# Design review: a minibinder for an archaeal DUF3303 protein

The target is a DUF3303 domain-containing protein from a Candidatus Bathyarchaeota archaeon. Its site combines a helix, a strand and the neighbouring loops.

Target sequence: MIILVFFDWNSSGKELRRWNNQFKEACRKHGMIFKGLYGPMGQKFNFTWIIESESVDKFIETTNSVIRPPAMTHYIVEVLIPQLLDE

The starting design is a helical minibinder of 94 residues: HLSKKEKKKKAKEAIKEIKKERKEFKKLYKEVKKNLNDVPDEVVEAIKEAISSTFNAQVNLLMDYQLSDPKLLKLIKALTRLFVKLMKLLAKKN

The two are predicted to dock like this:
């Protein structure tokens, strides 16, 4: 499944790079594939993480294994389950 | 940021809700499996939308409140497997 994390960032780009690398390493440790950081997305959110995971519990364990910085002020998670229509 | 007491209360509420949702979607799975060829396309899409909205609501709750209760994580894993199984069933309707 694909997990999208839309979020805003209220600090420097240097601090965003540090946070992004920290989260990427947490994904690796929990067996998730960190596809990348994307943006801008217009007015609602500036950034999006794209993550591949086998299960939602791995994602929750990953997010609980790191300290979410206050600078990540606004976020929404979308879980995308494959439609499996391509045979 | 929630206190330890508030996290425990939120976890109990989430467990109750996920158990209810899992029961409802188990019943739905059985009904769809029994009548798959008779399920209208509009109903298939409505089921997929219900899976997505239910799943996203629970995941955002768990992340937002940083809930890590082992029973809750086990239930969300079970709900995940049920939703994948239901999506696989719906894909067979063709």
């Amino acid at each position: 499944m694909i997990i999208l994390v839309f979020f805003d960032w209220n600090s420097s780009g240097k601090e965003l790079r540090r946070w992004n690398n920290q989260f990427k390493e947490a994904c690796r440790k929990h067996g998730m594939i960190f596809k990348g950081l994307y943006g801008p997305m217009g007015q609602k959110f500036n950034f999006t993480w794209i993550i591949e995971s086998e299960s939602v519990d791995k994602f929750i364990e990953t997010t609980n294994s790191v300290i979410r910085p206050p600078a990540m002020t606004h976020y929404i998670v979308e879980v995308l389950i494959p439609q499996l229509l391509d045979e | 940021h929630l206190s330890k007491k508030e996290k425990k209360k939120k976890a109990k509420e989430a467990i109750k809700e996920i158990k209810k949702e899992r029961k409802e979607f188990k019943k739905l799975y059985k009904e769809v499996k029994k009548n798959l060829n008779d399920v209208p396309d509009e109903v298939v899409e409505a089921i997929k939308e219900a899976i997505s909205s239910t799943f996203n609501a629970q995941v955002n709750l768990l992340m937002d409140y940083q809930l890590s209760d082992p029973k809750l994580l086990k239930l969300i894993k079970a709900l995940t497997r049920l939703f994948v199984k239901l999506m696989k069933l719906l894909a067979k309707k063709n």

Its second helix lies along the target strand from Tyr75 to Val79, while its third reaches the target helix around Val56 and Ile60. Every structure and binding outcome here is computed rather than measured. Each candidate is built on the current lead, initially the starting design, and compared with it.

## The strand edge and the target helix

If the binder is edited by Asn60Val/Leu73Thr, it is predicted to bind much less strongly. In the lead, binder Asn60 hydrogen-bonds to the backbone of target Val77, and binder Leu73 rests against target Ile60. Valine's side chain cannot make that bond, and threonine offers less hydrophobic surface. Either loss could matter, and the candidate has no reliable pose to distinguish them.

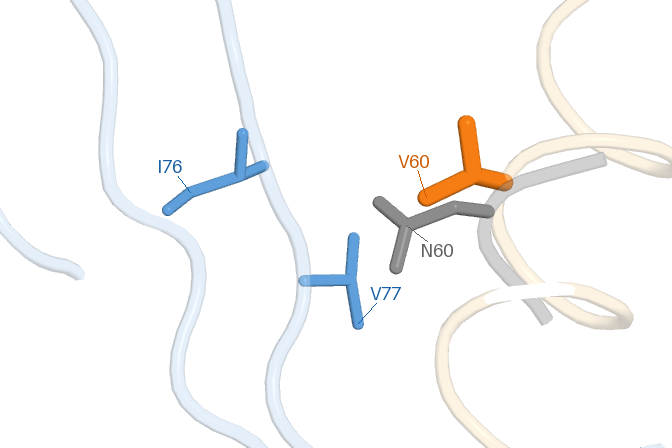
Asn60Val beside target Ile76 and Val77, with the old side chain gray, the new one orange and target residues blue. Throughout, dashed lines are the polar contacts of just the one model drawn; some don't hold up in repeat predictions, and the text doesn't count them.

Swapping in Ile51Phe/Lys77Gln leaves an about equally good binder in the prediction. Binder Ile51 only grazes target Ile81, and phenylalanine finds no lasting contact. Gln77 keeps the lysine's packing against target Asp57 and adds a hydrogen bond, so a positive charge seems dispensable in this pose. Nearby packing is reshuffled without net benefit, and neither replacement is kept.

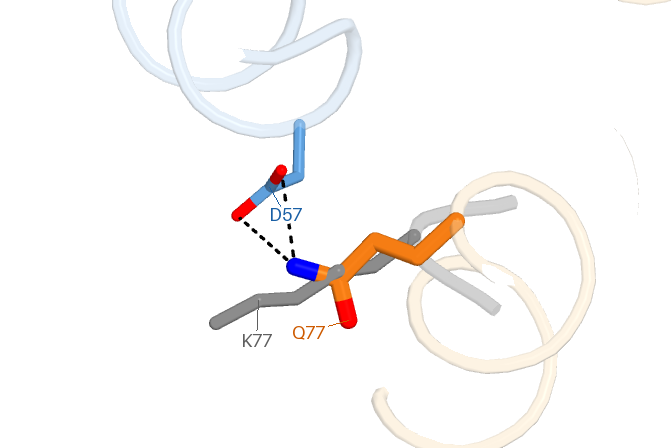
Lys77Gln beside target Asp57.

Predicted affinity following Leu67Asn/Asn94Asp decreases, and no dependable pose emerges. Binder Leu67 bonds to target Asn64 through its backbone, which asparagine could also do, while terminal Asn94 has no steady contact. The contacts do not explain the loss.

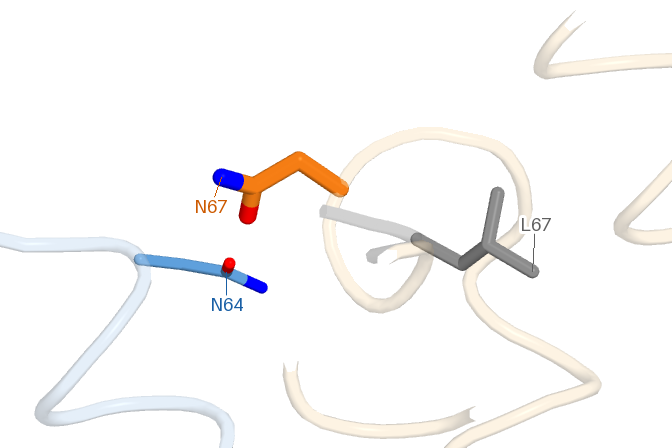
Leu67Asn near target Asn64, with the variant laid onto the earlier design's pose.

With Leu62Tyr/Asp64Tyr, the binder is expected to bind less strongly. The lead's Leu62 packs against target Ile60, and its Asp64 hydrogen-bonds to target Tyr75. Two large rings may fit poorly where these smaller side chains sit, though the pose is too uncertain to show it.

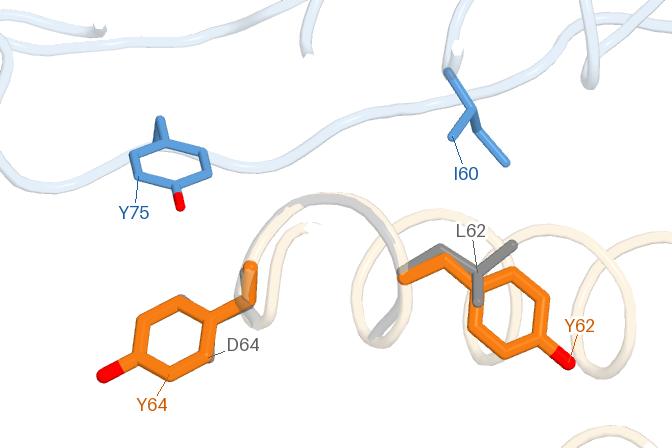
Asp64Tyr and Leu62Tyr with target Ile60 and Tyr75.

Introducing Asn60Asp/Val84Ile gives a much weaker predicted binder, without a trustworthy pose. Binder Val84 only brushes target Met1 and Ile81, and isoleucine is a modest enlargement. Aspartate resembles Asn60 in shape but cannot donate a hydrogen bond to the target backbone. Valine shares that limitation, suggesting that position 60 needs a donor, although neither replacement is tested alone.

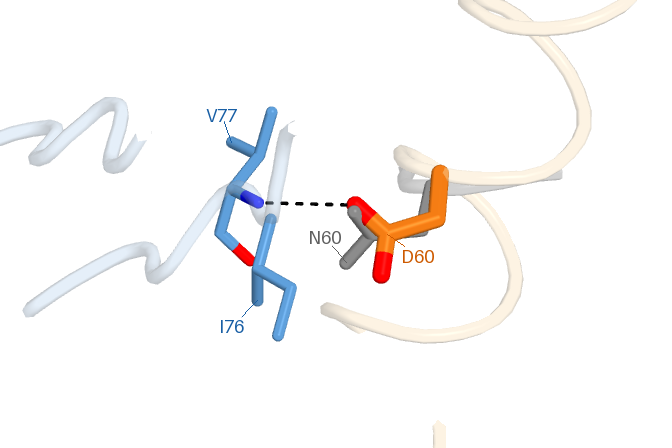
Asn60Asp beside target Ile76 and Val77.

## Around target Ile81 and the hydrophobic patch

Modelled affinity following Phe55Met/Lys88Pro increases greatly. Binder Phe55 touches target Val56, Val79 and Ile81; methionine keeps the two valines, and binder Phe83 now meets Ile81. Binder position 88 trades lysine's contact with target Leu84 for proline's with Leu85, while binder Lys48 loses its bond to target Gln83.

Flexible methionine may ease the packing, or proline may reshape the end of the third helix, but their contributions cannot be separated. Both carry forward in the new lead.

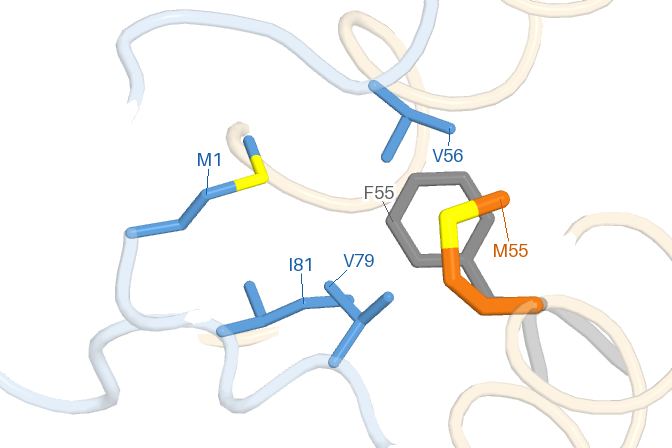
Phe55Met with target Met1, Val56, Val79 and Ile81.

If this lead receives Gln66Asn/Phe83Trp, it is predicted to bind far less strongly, with no settled pose. Binder Gln66 has only slight contact with target Asn64, whereas Phe83 lies against target Ile81. Tryptophan may be too bulky there, though shortening the loop side chain could also contribute.

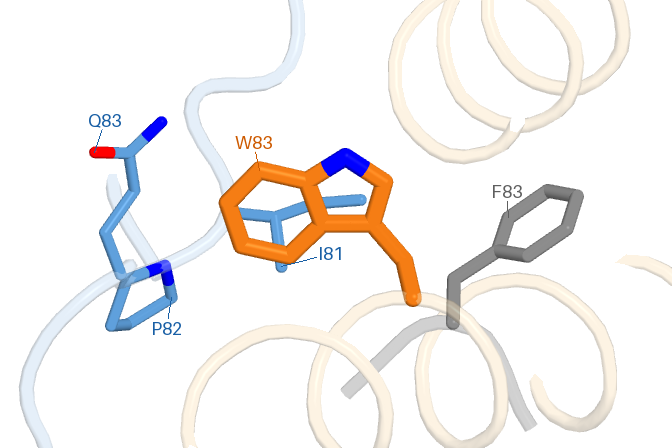
Phe83Trp near target Ile81, Pro82 and Gln83, with the variant laid onto the earlier design's pose.

Swapping in Asp64Asn/Thr80Leu leaves a much weaker binder in the model. The replacements remove the charge from binder Asp64, the partner of target Tyr75, and enlarge binder Thr80, which touches target Met1. A poorer hydrogen bond or crowding is plausible, but no reliable pose supports either.

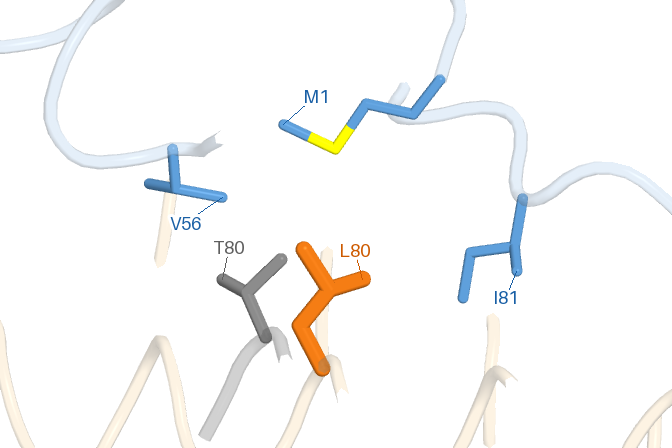
Thr80Leu with target Met1, Val56 and Ile81.

Computed affinity following Leu62Asn/Phe83Arg falls sharply. Binder Asn62 keeps leucine's contact with target Ile60 and adds a hydrogen bond to target Asn64. Arg83, however, loses phenylalanine's hold on target Ile81, and binder Met55 leaves target Val79. New polar contacts apparently fail to repay the loss of hydrophobic packing.

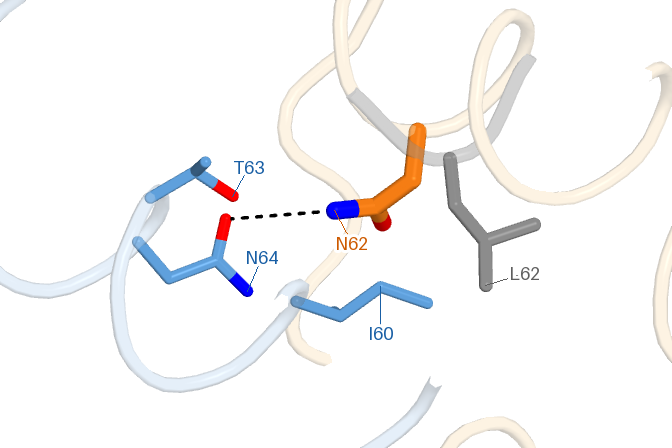
Leu62Asn with target Ile60, Thr63 and Asn64.

## The rim at target Gln83

Edited by Lys48Arg/Ala91Gln, the binder is predicted to bind about as strongly. In the lead, Lys48 scarcely reaches target Gln83 and Ala91 packs against it. Both longer replacements hydrogen-bond to it, and Gln91 also touches target Leu84. Such peripheral bonds may gain little over bonds to water, and the lead is unchanged.

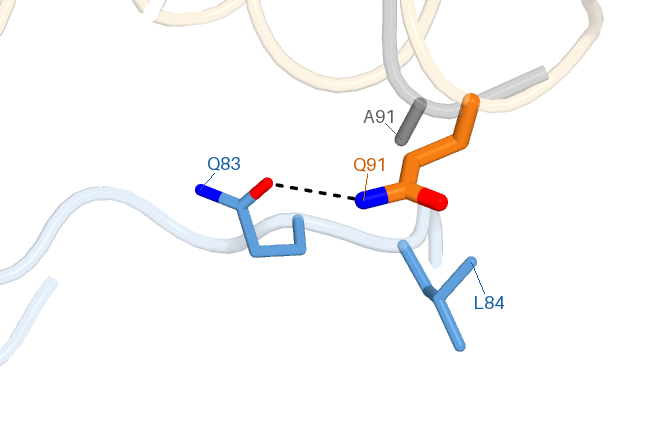
Ala91Gln with target Gln83 and Leu84.

The pair Lys48Arg/Phe83Tyr yields a far weaker predicted binder. Binder Arg48 again bonds to target Gln83, and Tyr83 retains the contact with target Ile81. Elsewhere, binder Met55 loses target Val56, and binder Ile76 and Lys77 lose target Asp57. Since Arg48 is tolerated in the previous candidate, tyrosine is the likelier cause, perhaps because its hydroxyl disturbs the helix packing.

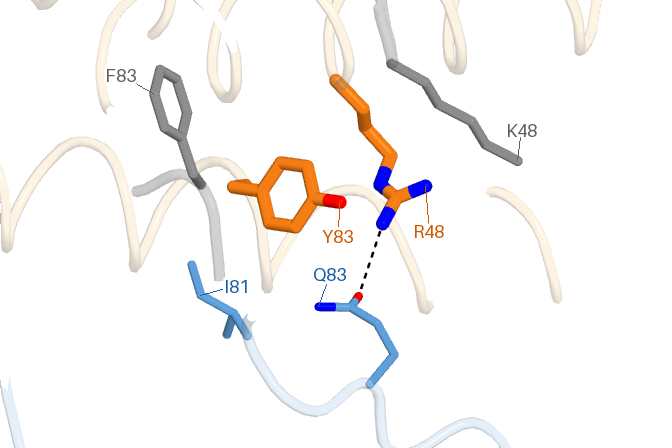
Phe83Tyr and Lys48Arg with target Ile81 and Gln83, the old binder laid onto the new pose.

## The second helix along the strand

Predicted affinity following Met55Phe/Asn60His increases, and the pose shifts. The restored binder Phe55 covers target Phe59, Val77 and Val79, where methionine touches Val56 and Val79. Binder His60 packs against target Tyr75 and bonds to its backbone, replacing asparagine's bond to Val77. Binder Asn56 takes over that Val77 backbone, leaving Val79.

The polar pair thus moves two residues along the target strand. Histidine can donate a hydrogen bond, consistent with the earlier reading of position 60, but the gain belongs to both replacements together. This candidate becomes the current lead.

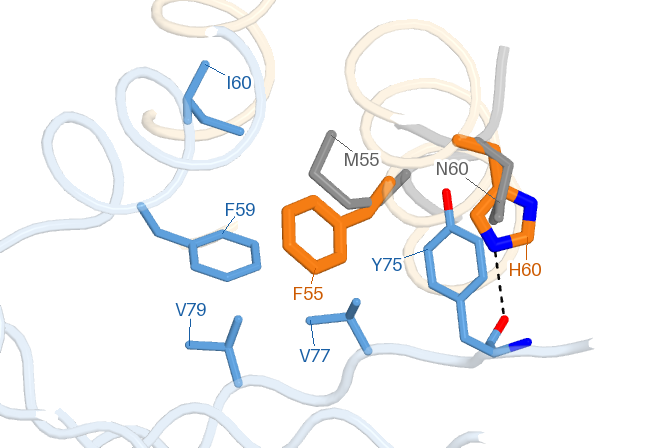
Met55Phe and Asn60His with target Phe59, Ile60, Tyr75, Val77 and Val79, the old binder laid onto the new pose.

## The target's loop and helix, and the binder's outer positions

If Met63Leu/Lys77Trp is introduced, the binder is expected to bind much less strongly, and its pose becomes uncertain. The lead's Met63 packs against target Thr63 and Tyr75 and makes a backbone-to-backbone bond with target Arg68. Its Lys77 now lies across target Asp57, Ile60 and Glu61, forming a salt bridge with Glu61. Branched leucine may fit poorly, and tryptophan cannot supply the bridge.

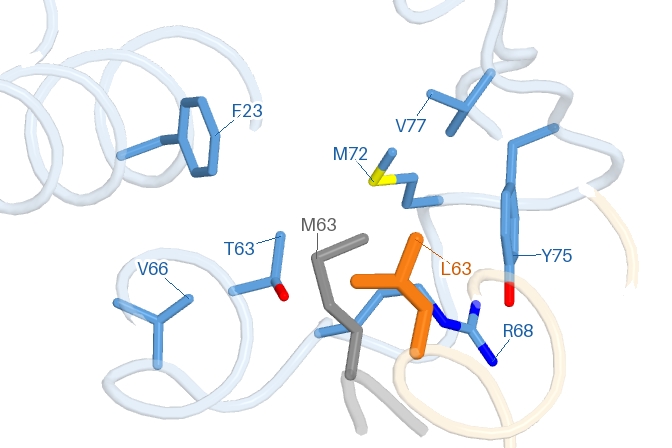
Met63Leu among target Phe23, Thr63, Val66, Arg68, Met72, Tyr75 and Val77.

Swapping in His1Ser/Ser53Asn leaves predicted binding about the same. Neither binder position has steady target contact before or after, which probably explains the indifference. The replacements are not kept.

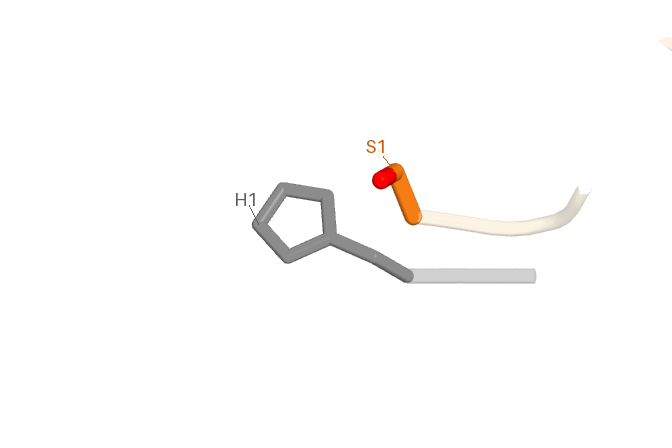
His1Ser, with no target residue close enough to be drawn.

Modelled affinity following Met63Glu/Leu73Met drops steeply, and no convincing pose remains. Glutamate brings a charge to where binder Met63 lies against target Thr63 and Tyr75, and methionine alters binder Leu73, which now touches target Asn64. Together with the leucine candidate, this suggests that position 63 needs both nonpolar character and unbranched reach, though neither test isolates it.

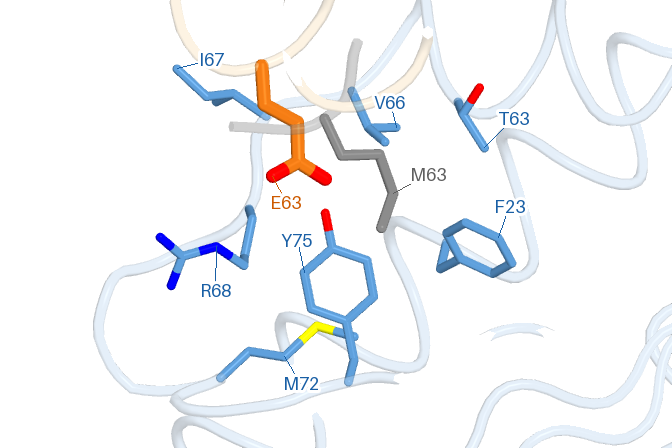
Met63Glu among target Phe23, Thr63, Val66, Ile67, Arg68, Met72 and Tyr75, with the variant laid onto the earlier design's pose.

With Leu73His/Arg81Met, the binder is predicted to bind far less strongly. Binder His73 keeps the contact with target Asn64 and adds a hydrogen bond, but Met81 gives up arginine's salt bridge with target Asp57 and finds no partner. Binder Leu62 also loses target Thr63 and Asn64. The missing bridge and the disturbed packing probably outweigh the new bond.

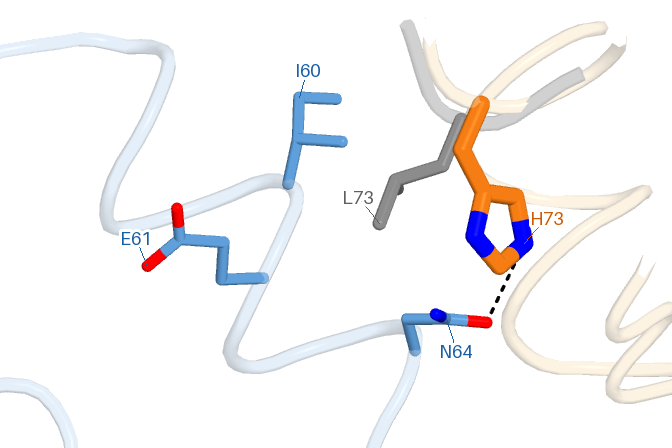
Leu73His with target Ile60, Glu61 and Asn64.

## What the target wants

The best design is the Met55Phe/Asn60His candidate, which differs from the start by Asn60His/Lys88Pro. Its interface is confidently modelled and its predicted binding is far stronger.

Final sequence: HLSKKEKKKKAKEAIKEIKKERKEFKKLYKEVKKNLNDVPDEVVEAIKEAISSTFNAQVHLLMDYQLSDPKLLKLIKALTRLFVKLMPLLAKKN

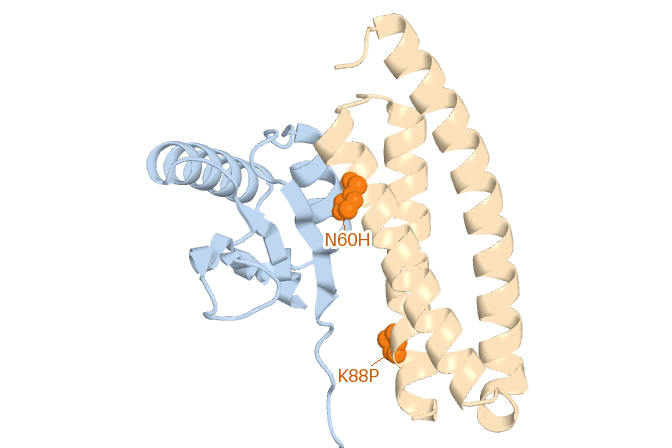
The whole final complex, with the target pale blue, the binder pale orange and side chains that differ from the start as orange spheres.

The predictions favor a hydrophobic centre, with binder Phe55 and Val59 on target Phe59, Met63 against target Tyr75, and Ile76 on target Ile60. Binder Thr80, Val84 and Pro88 provide compact packing around target Val56 and Ile81. Along the strand, they favor hydrogen-bond donors at binder positions 56 and 60, here asparagine and histidine.

The favored charges are complementary: binder Asp64 meets target Arg68 and also bonds to Tyr75, while binder Lys77 and Arg81 meet target Glu61 and Asp57.

Because replacements come in pairs, the cautions are provisional. The predictions favor keeping binder Leu62, Met63, Asp64, Leu73 and Phe83, since every candidate altering one fares worse, although Phe83 has no steady target contact in the final pose. They argue against valine or aspartate at binder position 60, and against trading packing or a salt bridge for an extra hydrogen bond. Additional bonds to target Gln83 bring no predicted gain.